# A nanobody on the strands of a NUDIX protein

A lysine carries a positive charge on a strand of the target, a NUDIX domain-containing protein from Hyphomicrobiales. Around it lie polar side chains and a patch of proline, leucine and isoleucine. The binder is a nanobody (VHH). All structures and binding effects here come from computation, not experiment.

Target sequence: MTTFGNKAQTNIPILAAGGVVLRGRKKPLVAVVQLRQQKTWVLPKGKLHKKETAVAAAKREAIEETGRDVVVYEYLGQISYVSGSSPKIAKFWRMEAHGKPRKLMSDVQSVKWLPLNKAVAKLSRPRERKFLQRVGPKALAAAERDSTRTSRLGRFFSRIASRVSLLRFWRYLLLI

Starting nanobody: EVQLVESGGGLVQAGGSLRLSCVASGIIPRYNDMAWYRQPPGNERDWVATIGETDTLYADSVKGRFTVSRDNAKNTLYLQMNSLEPEDTATYYCWDVDLRIWGQGTLVTVSS

This is the structural model for those sequences.
Amino acid sequence: MTTFGNKAQTNIPILAAGGVVLRGRKKPLVAVVQLRQQKTWVLPKGKLHKKETAVAAAKREAIEETGRDVVVYEYLGQISYVSGSSPKIAKFWRMEAHGKPRKLMSDVQSVKWLPLNKAVAKLSRPRERKFLQRVGPKALAAAERDSTRTSRLGRFFSRIASRVSLLRFWRYLLLI
Amino acid sequence: EVQLVESGGGLVQAGGSLRLSCVASGIIPRYNDMAWYRQPPGNERDWVATIGETDTLYADSVKGRFTVSRDNAKNTLYLQMNSLEPEDTATYYCWDVDLRIWGQGTLVTVSS
Repeated sequence: MTTFGNKAQTNIPILAAGGVVLRGRKKPLVAVVQLRQQKTWVLPKGKLHKKETAVAAAKREAIEETGRDVVVYEYLGQISYVSGSSPKIAKFWRMEAHGKPRKLMSDVQSVKWLPLNKAVAKLSRPRERKFLQRVGPKALAAAERDSTRTSRLGRFFSRIASRVSLLRFWRYLLLI
Repeated sequence: EVQLVESGGGLVQAGGSLRLSCVASGIIPRYNDMAWYRQPPGNERDWVATIGETDTLYADSVKGRFTVSRDNAKNTLYLQMNSLEPEDTATYYCWDVDLRIWGQGTLVTVSS
């Protein structure tokens, strides 16, 4: 038989990486993406490129599949199971999406942003539903803590930026 | 650079037990998956078991007989092999799934 799918390749675990991608400050919404071919709803994830770390792949896939830039936070866990004679592993990080959506450039047909319980219900794959149910509350709690810190820092920096903007505005007027 | 070194291989009679160890030379993050593979004489490398932070998976041929475990404080992966059969004869390799590095291997021979 030909060496297509060499045994060494088929025996190595298939490693994928992705994100529990949150958007919004007070009641974060969770990204779920619809795959174009099978129309299934899944968490954003994909296989690692050659020499790519799992966390780098997770970030890249989240950006590609949600169409938004993301900041990566802590590792949340993984989904693992046996398929045929090979283990399959998908690792997930908590992420926060920012900015305006861009055109989807991958095999994703659609993105939805849902409250945690609705995101769990929307996922087509039982293993992903169980995973998100298990880690989602922790991810939301962590995001709320970060949002509280950011809001305090943001108000502090906004007051500083307003003073600097006023100084630049007055300097501009003096030059006229 | 992390290096993996297996030990504990040897000759054992069918029905016997053996415990393999795989020591890492550096810190392995807790969320890295570690795996055991084996290569029977004249054959390809086959998956045996994988251990992650919370999950373990076993090949059907070893379920109930082999137990994988890890001690993160010692950077050590273990494979407890019980009820050994001649078909378990192989060189056993440690593999870090995330770093994609192999150990050197340790030979296990199960005599009939």

Numbering runs sequentially along each chain, not by an antibody scheme. Each step makes substitutions in the nanobody and is compared with the reference, the best design so far.

## The lysine and the nonpolar patch

Q: In CDR1, Tyr31 lies against target Tyr75 and hydrogen-bonds through its backbone to target Lys91, with which CDR3's Asp98 forms a salt bridge. Does Tyr31His/Asp98Glu damage the interface?

A: No, it likely benefits binding, and becomes the reference. His31 preserves tyrosine's contacts, while Glu98 keeps the salt bridge and also packs along Lys91. Its extra reach may help, though the substitutions are not tested separately.

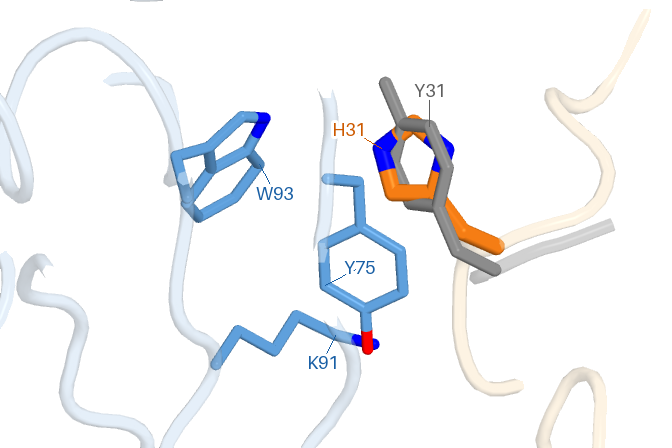
Tyr31His beside Tyr75, Lys91 and Trp93, with the old side chain gray, the new one orange and target residues blue. In every panel, a dashed line is a polar contact in that particular model; only those that persist from model to model count as bonds in the text.

Q: Val97 in CDR3 rests on target Pro13 and Leu15. Is Val97Phe expected to enhance or reduce affinity?

A: It is expected to enhance it, and is carried forward. Phe97 spans target Pro13 and Ile89, plausibly covering more nonpolar surface. Framework Trp47 gains target Ser86, although framework Tyr37 loses its hydrogen bond to the backbone of target Asn11.

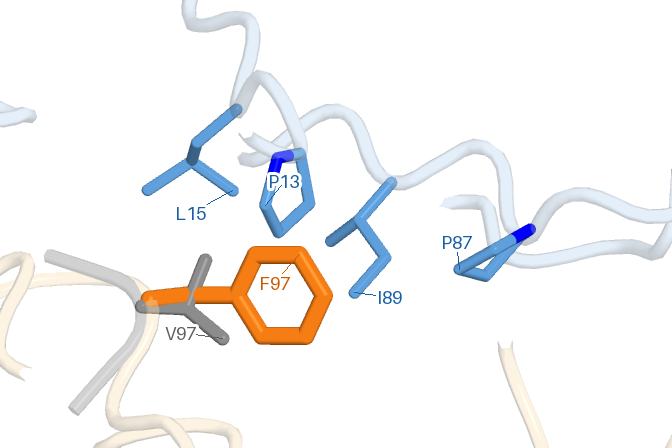
Val97Phe among target Pro13, Leu15, Pro87 and Ile89.

## Polar side chains on the strands

Q: Asp55 in CDR2 hydrogen-bonds to target Gln78 and Ser80, and Phe97 covers Pro13 and Ile89. Does binding survive Asp55Leu/Phe97Leu intact?

A: No, predicted binding weakens greatly, so the reference stands. The variant has no reliable placement on the target. Leucine cannot make aspartate's hydrogen bonds and is smaller than phenylalanine, so either change could be responsible.

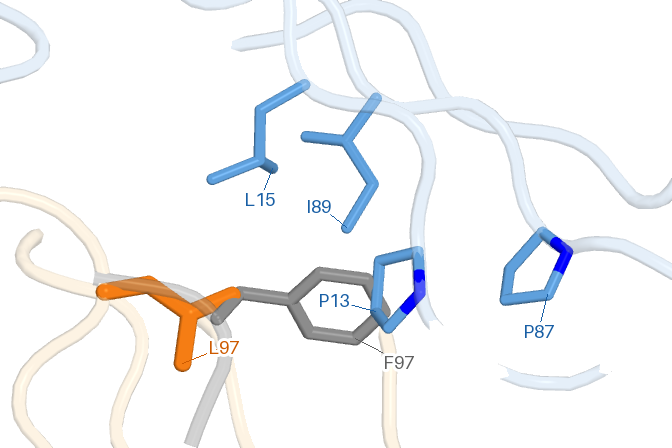
Phe97Leu near target Pro13, Leu15, Pro87 and Ile89.

Q: CDR1's Asp33 hydrogen-bonds to target Gln78, touches Ile89 and pairs with Lys91. CDR2's Tyr58 grazes target Val82. Would Asp33Asn/Tyr58Arg be a gain or a loss?

A: A predicted gain, and the new reference. Asn33 keeps Gln78 and Ile89 but gives up the salt bridge, while Arg58 stays peripheral. With Glu98 already serving Lys91, a neutral amide may sit more comfortably beside Ile89, but the contacts do not settle the cause.

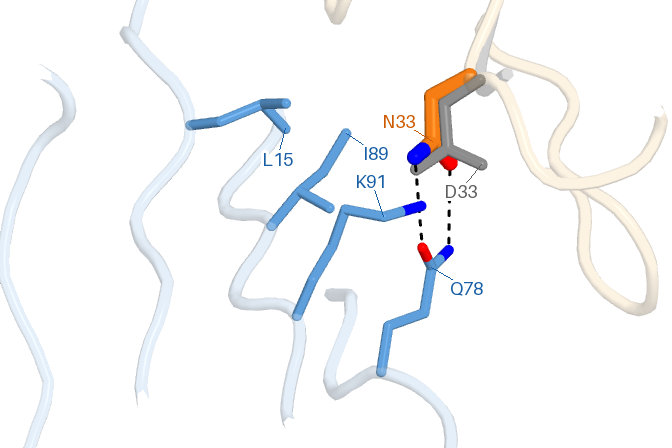
Asp33Asn with target Leu15, Gln78, Ile89 and Lys91.

Q: Asp55 bonds to target Gln78 and Ser80, while CDR3's Arg100 lies on target Leu48 and bonds to the His49 backbone. Say we engineer in Asp55Phe/Arg100His: gain, loss, or no real change?

A: A large predicted loss, and neither substitution is kept. Phe55 merely leans on Ser80, and His100 finds no lasting partner. Lost hydrogen bonds at both positions are a likely cause.

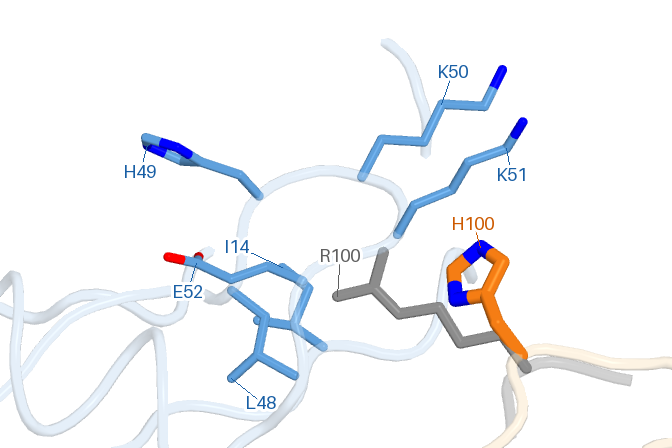
Arg100His by target Ile14 and the loop from Leu48 to Glu52.

## CDR3 and the CDR2 rim

Q: Phe97 now contacts target Pro13, Leu15 and Ile89. Glu98 packs against Leu15 and Lys91 and pairs with the lysine's charge. Does Phe97Met/Glu98Tyr harm the interface?

A: Yes, binding likely suffers badly, and the reference is unchanged. Met97 retains Pro13 and Ile89, but Tyr98 only brushes target Ala54. Asn33 picks up a hydrogen bond to Lys91, probably a poor replacement for the salt bridge, though methionine may share the blame.

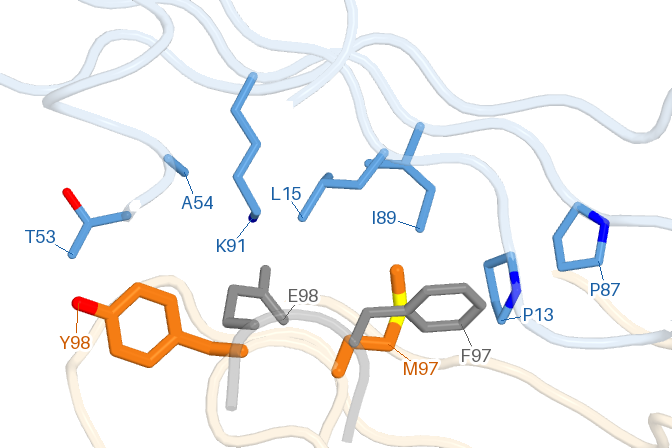
Phe97Met/Glu98Tyr amid target Pro13, Leu15, Ala54, Ile89 and Lys91.

Q: Thr54 in CDR2 has no consistent contact with the target. Is Thr54Asp expected to raise or lower affinity?

A: It is expected to do neither, and is not adopted. Asp54 also stays clear of the target, so its charge presumably has little to attract or repel.

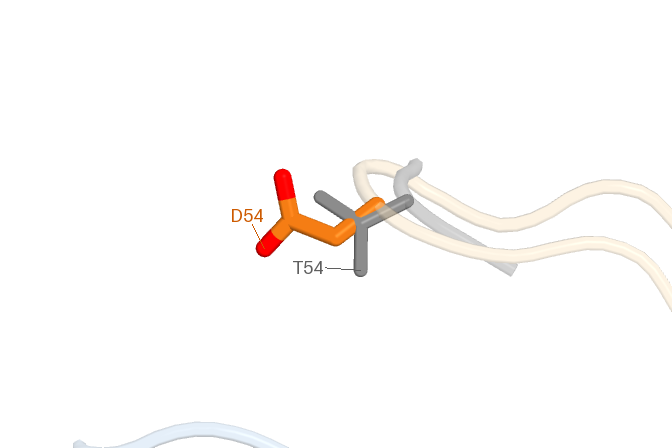
Thr54Asp, with no target residue near enough to draw.

Q: Arg58 skims target Val82, and CDR3's Trp95 skims target Ile12. Does binding come through Arg58Pro/Trp95Tyr intact?

A: No, it weakens sharply in the model, and the pair is dropped. Tyr95 reaches target Pro13, but Pro58 makes no stable contact. Nearby, binder Asp55 loses target Gln78, and binder Leu57 loses target Ser80. Proline restricts the backbone and may distort this stretch of CDR2.

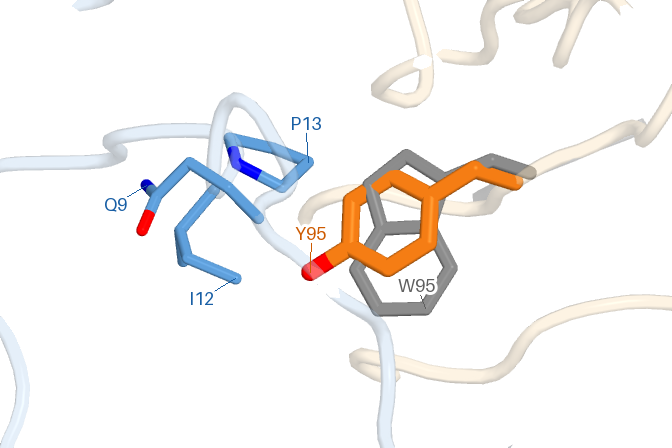
Trp95Tyr next to target Gln9, Ile12 and Pro13.

## Across the strand face

Q: Asn33 engages target Gln78 and Ile89, and Glu98 engages Leu15 and Lys91. Would Asn33Asp/Glu98Asp, restoring both starting residues, be a gain or a loss?

A: A heavy predicted loss, with no dependable binding pose, so the reference stays. Both aspartates pair with Lys91 in the starting design, so their fit seems to depend on the surrounding residues. The contacts do not show why.

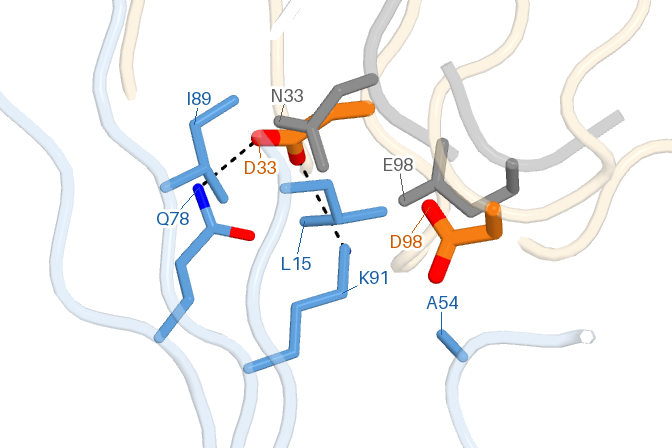
Asn33Asp/Glu98Asp around target Leu15, Gln78, Ile89 and Lys91.

Q: His31 contacts target Tyr75 and Lys91, while CDR2's Leu57 lies across target Ser80, Tyr81, Val82 and Pro87. Suppose we introduce His31Val/Leu57Gly: gain, loss, or little change?

A: A large computed loss, and it is discarded. Neither new residue holds on to the target, and Asp55 loses its hydrogen bonds. Removing leucine's side chain probably leaves a gap and loosens CDR2, while valine offers Tyr75 no ring to pack against.

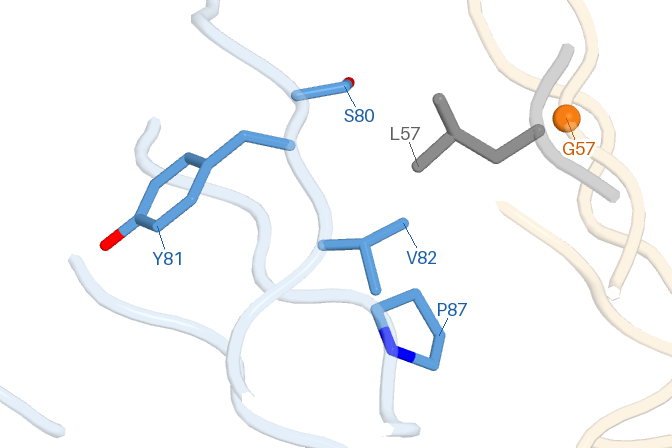
Leu57Gly over target Ser80, Tyr81, Val82 and Pro87.

Q: Glu98 sits against target Leu15 and forms the salt bridge to Lys91. Does Glu98Val damage the interface?

A: Yes, binding likely suffers severely, and Glu98 stays. No trustworthy pose emerges. This lone substitution isolates the position: short, uncharged valine presumably cannot supply the reach and charge that suit Lys91.

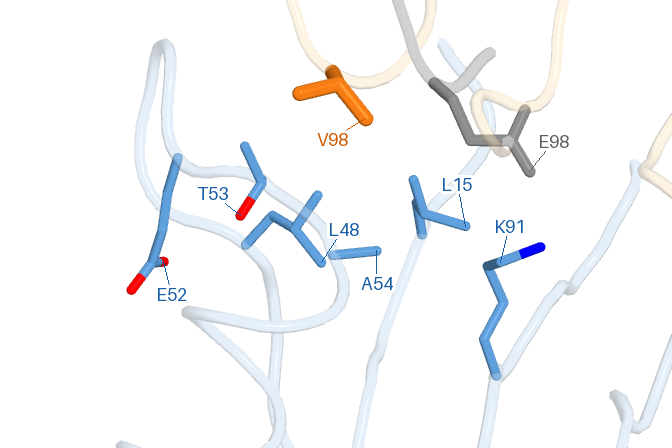
Glu98Val near target Leu15, Leu48, Glu52 and Lys91.

## Around the target's prolines

Q: Arg58 and Trp95 still make only glancing contact with target Val82 and Ile12, respectively. Is Arg58Tyr/Trp95Tyr expected to enhance or reduce affinity?

A: It is expected to enhance it, and becomes the reference. Tyr58 remains marginal, but Tyr95 settles on target Pro13. Phe97 gains target Pro87, and the backbone of framework Arg45 bonds to target Asn11. The smaller ring at 95 may allow a closer fit. Since the Arg58Pro/Trp95Tyr variant differs only at 58, proline is the likely culprit in that step.

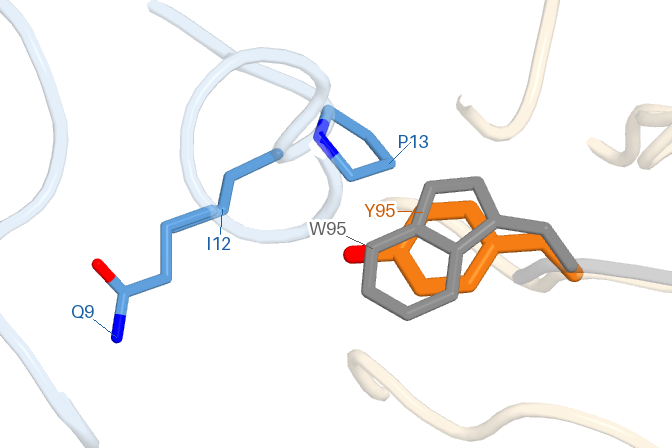
Trp95Tyr alongside target Gln9, Ile12 and Pro13.

Q: Phe97 now touches target Pro13, Ile14, Pro87 and Ile89. Does binding survive Phe97Tyr intact?

A: Yes, predicted binding is about the same, and the reference keeps phenylalanine. Tyr97 holds Pro13 and Ile89, though not Ile14 or Pro87. The shared ring seems to do the work, with no evident benefit from the hydroxyl.

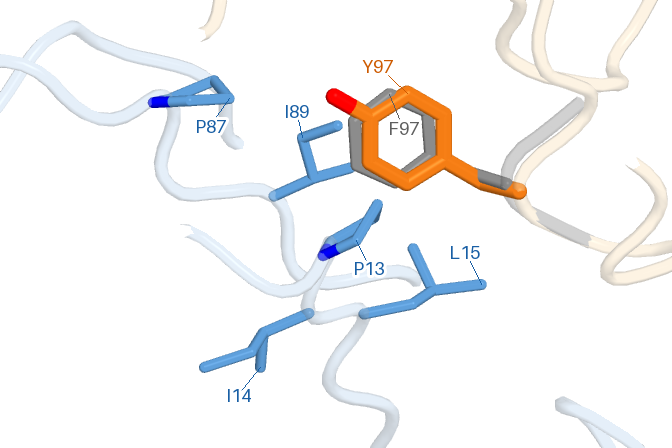
Phe97Tyr among target Pro13, Ile14, Leu15, Pro87 and Ile89.

## The glutamine and its neighbors

Q: Asn33 and Asp55 both hydrogen-bond to target Gln78, with Asn33 also touching Ile89 and Asp55 bonding to Ser80. Would Asn33Arg/Asp55Ser be a gain or a loss?

A: A steep predicted loss, and it is set aside. The binder's position becomes uncertain. Arginine would put bulk and positive charge near Lys91, and serine may be too short to bridge Gln78 and Ser80.

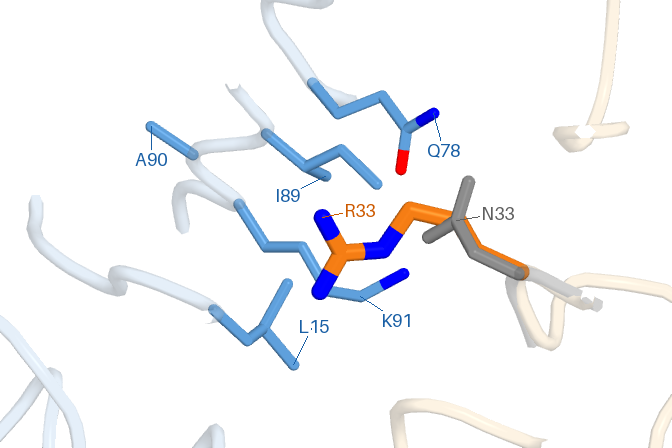
Asn33Arg, laid onto the reference's pose, near target Gln78, Ile89 and Lys91.

Q: His31 meets target Tyr75 and Lys91, while CDR2's Thr50 grazes target Pro87 and Ile89. Say we build in His31Asn/Thr50Tyr: gain, loss, or no real change?

A: A predicted loss, and the reference holds. Tyr50 bonds to Gln78 and packs against Ser80, Pro87 and Ile89, and binder Glu53 reaches Tyr75 and Gln78. However, Asn31 disengages, Asp55 loses Gln78, and Leu57 loses Ser80 and Pro87. The added ring may displace useful contacts, although the change at 31 could also explain the result.

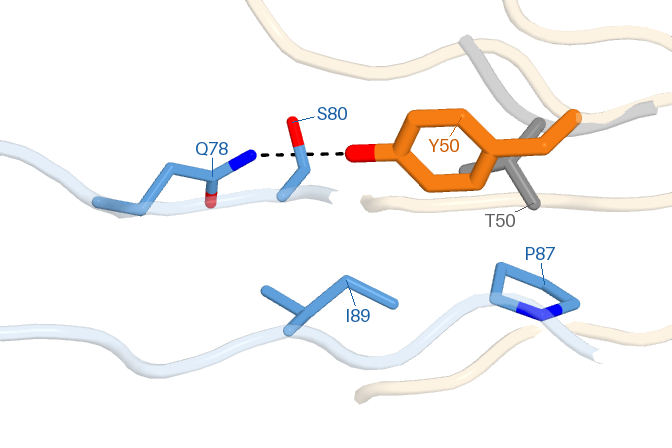
Thr50Tyr with target Gln78, Ser80, Pro87 and Ile89.

## What the target asks of a binder

The best design carries Tyr31His/Asp33Asn/Trp95Tyr/Val97Phe/Asp98Glu, with position 58 back to tyrosine. It is predicted to bind far better than the start, through a confidently modelled interface.

Final nanobody: EVQLVESGGGLVQAGGSLRLSCVASGIIPRHNNMAWYRQPPGNERDWVATIGETDTLYADSVKGRFTVSRDNAKNTLYLQMNSLEPEDTATYYCYDFELRIWGQGTLVTVSS

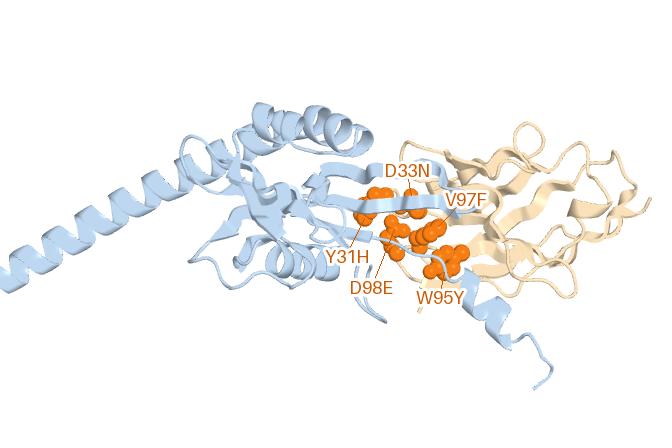
The final complex, target pale blue and binder pale orange, with side chains that differ from the start as orange spheres.

The predictions favor glutamate at binder position 98, facing target Lys91, and phenylalanine or tyrosine at 97, over target Pro13 and Ile89. These positions have support from single substitutions.

Paired changes suggest the rest. Target Gln78 and Ser80 suit compact hydrogen-bonding partners, binder Asn33 and Asp55. Binder Leu57 covers the surface around target Val82, alongside framework Trp47. A ring at 31 meets target Tyr75, tyrosine at 95 meets target Pro13, and arginine at 100 reaches the backbone of the target's His49 loop.

The predictions disfavor removing the charge at 98 and putting proline at 58. Less certainly, they argue against nonpolar residues at 55, glycine at 57, arginine at 33 and a bulky ring at 50 that may crowd its neighbors.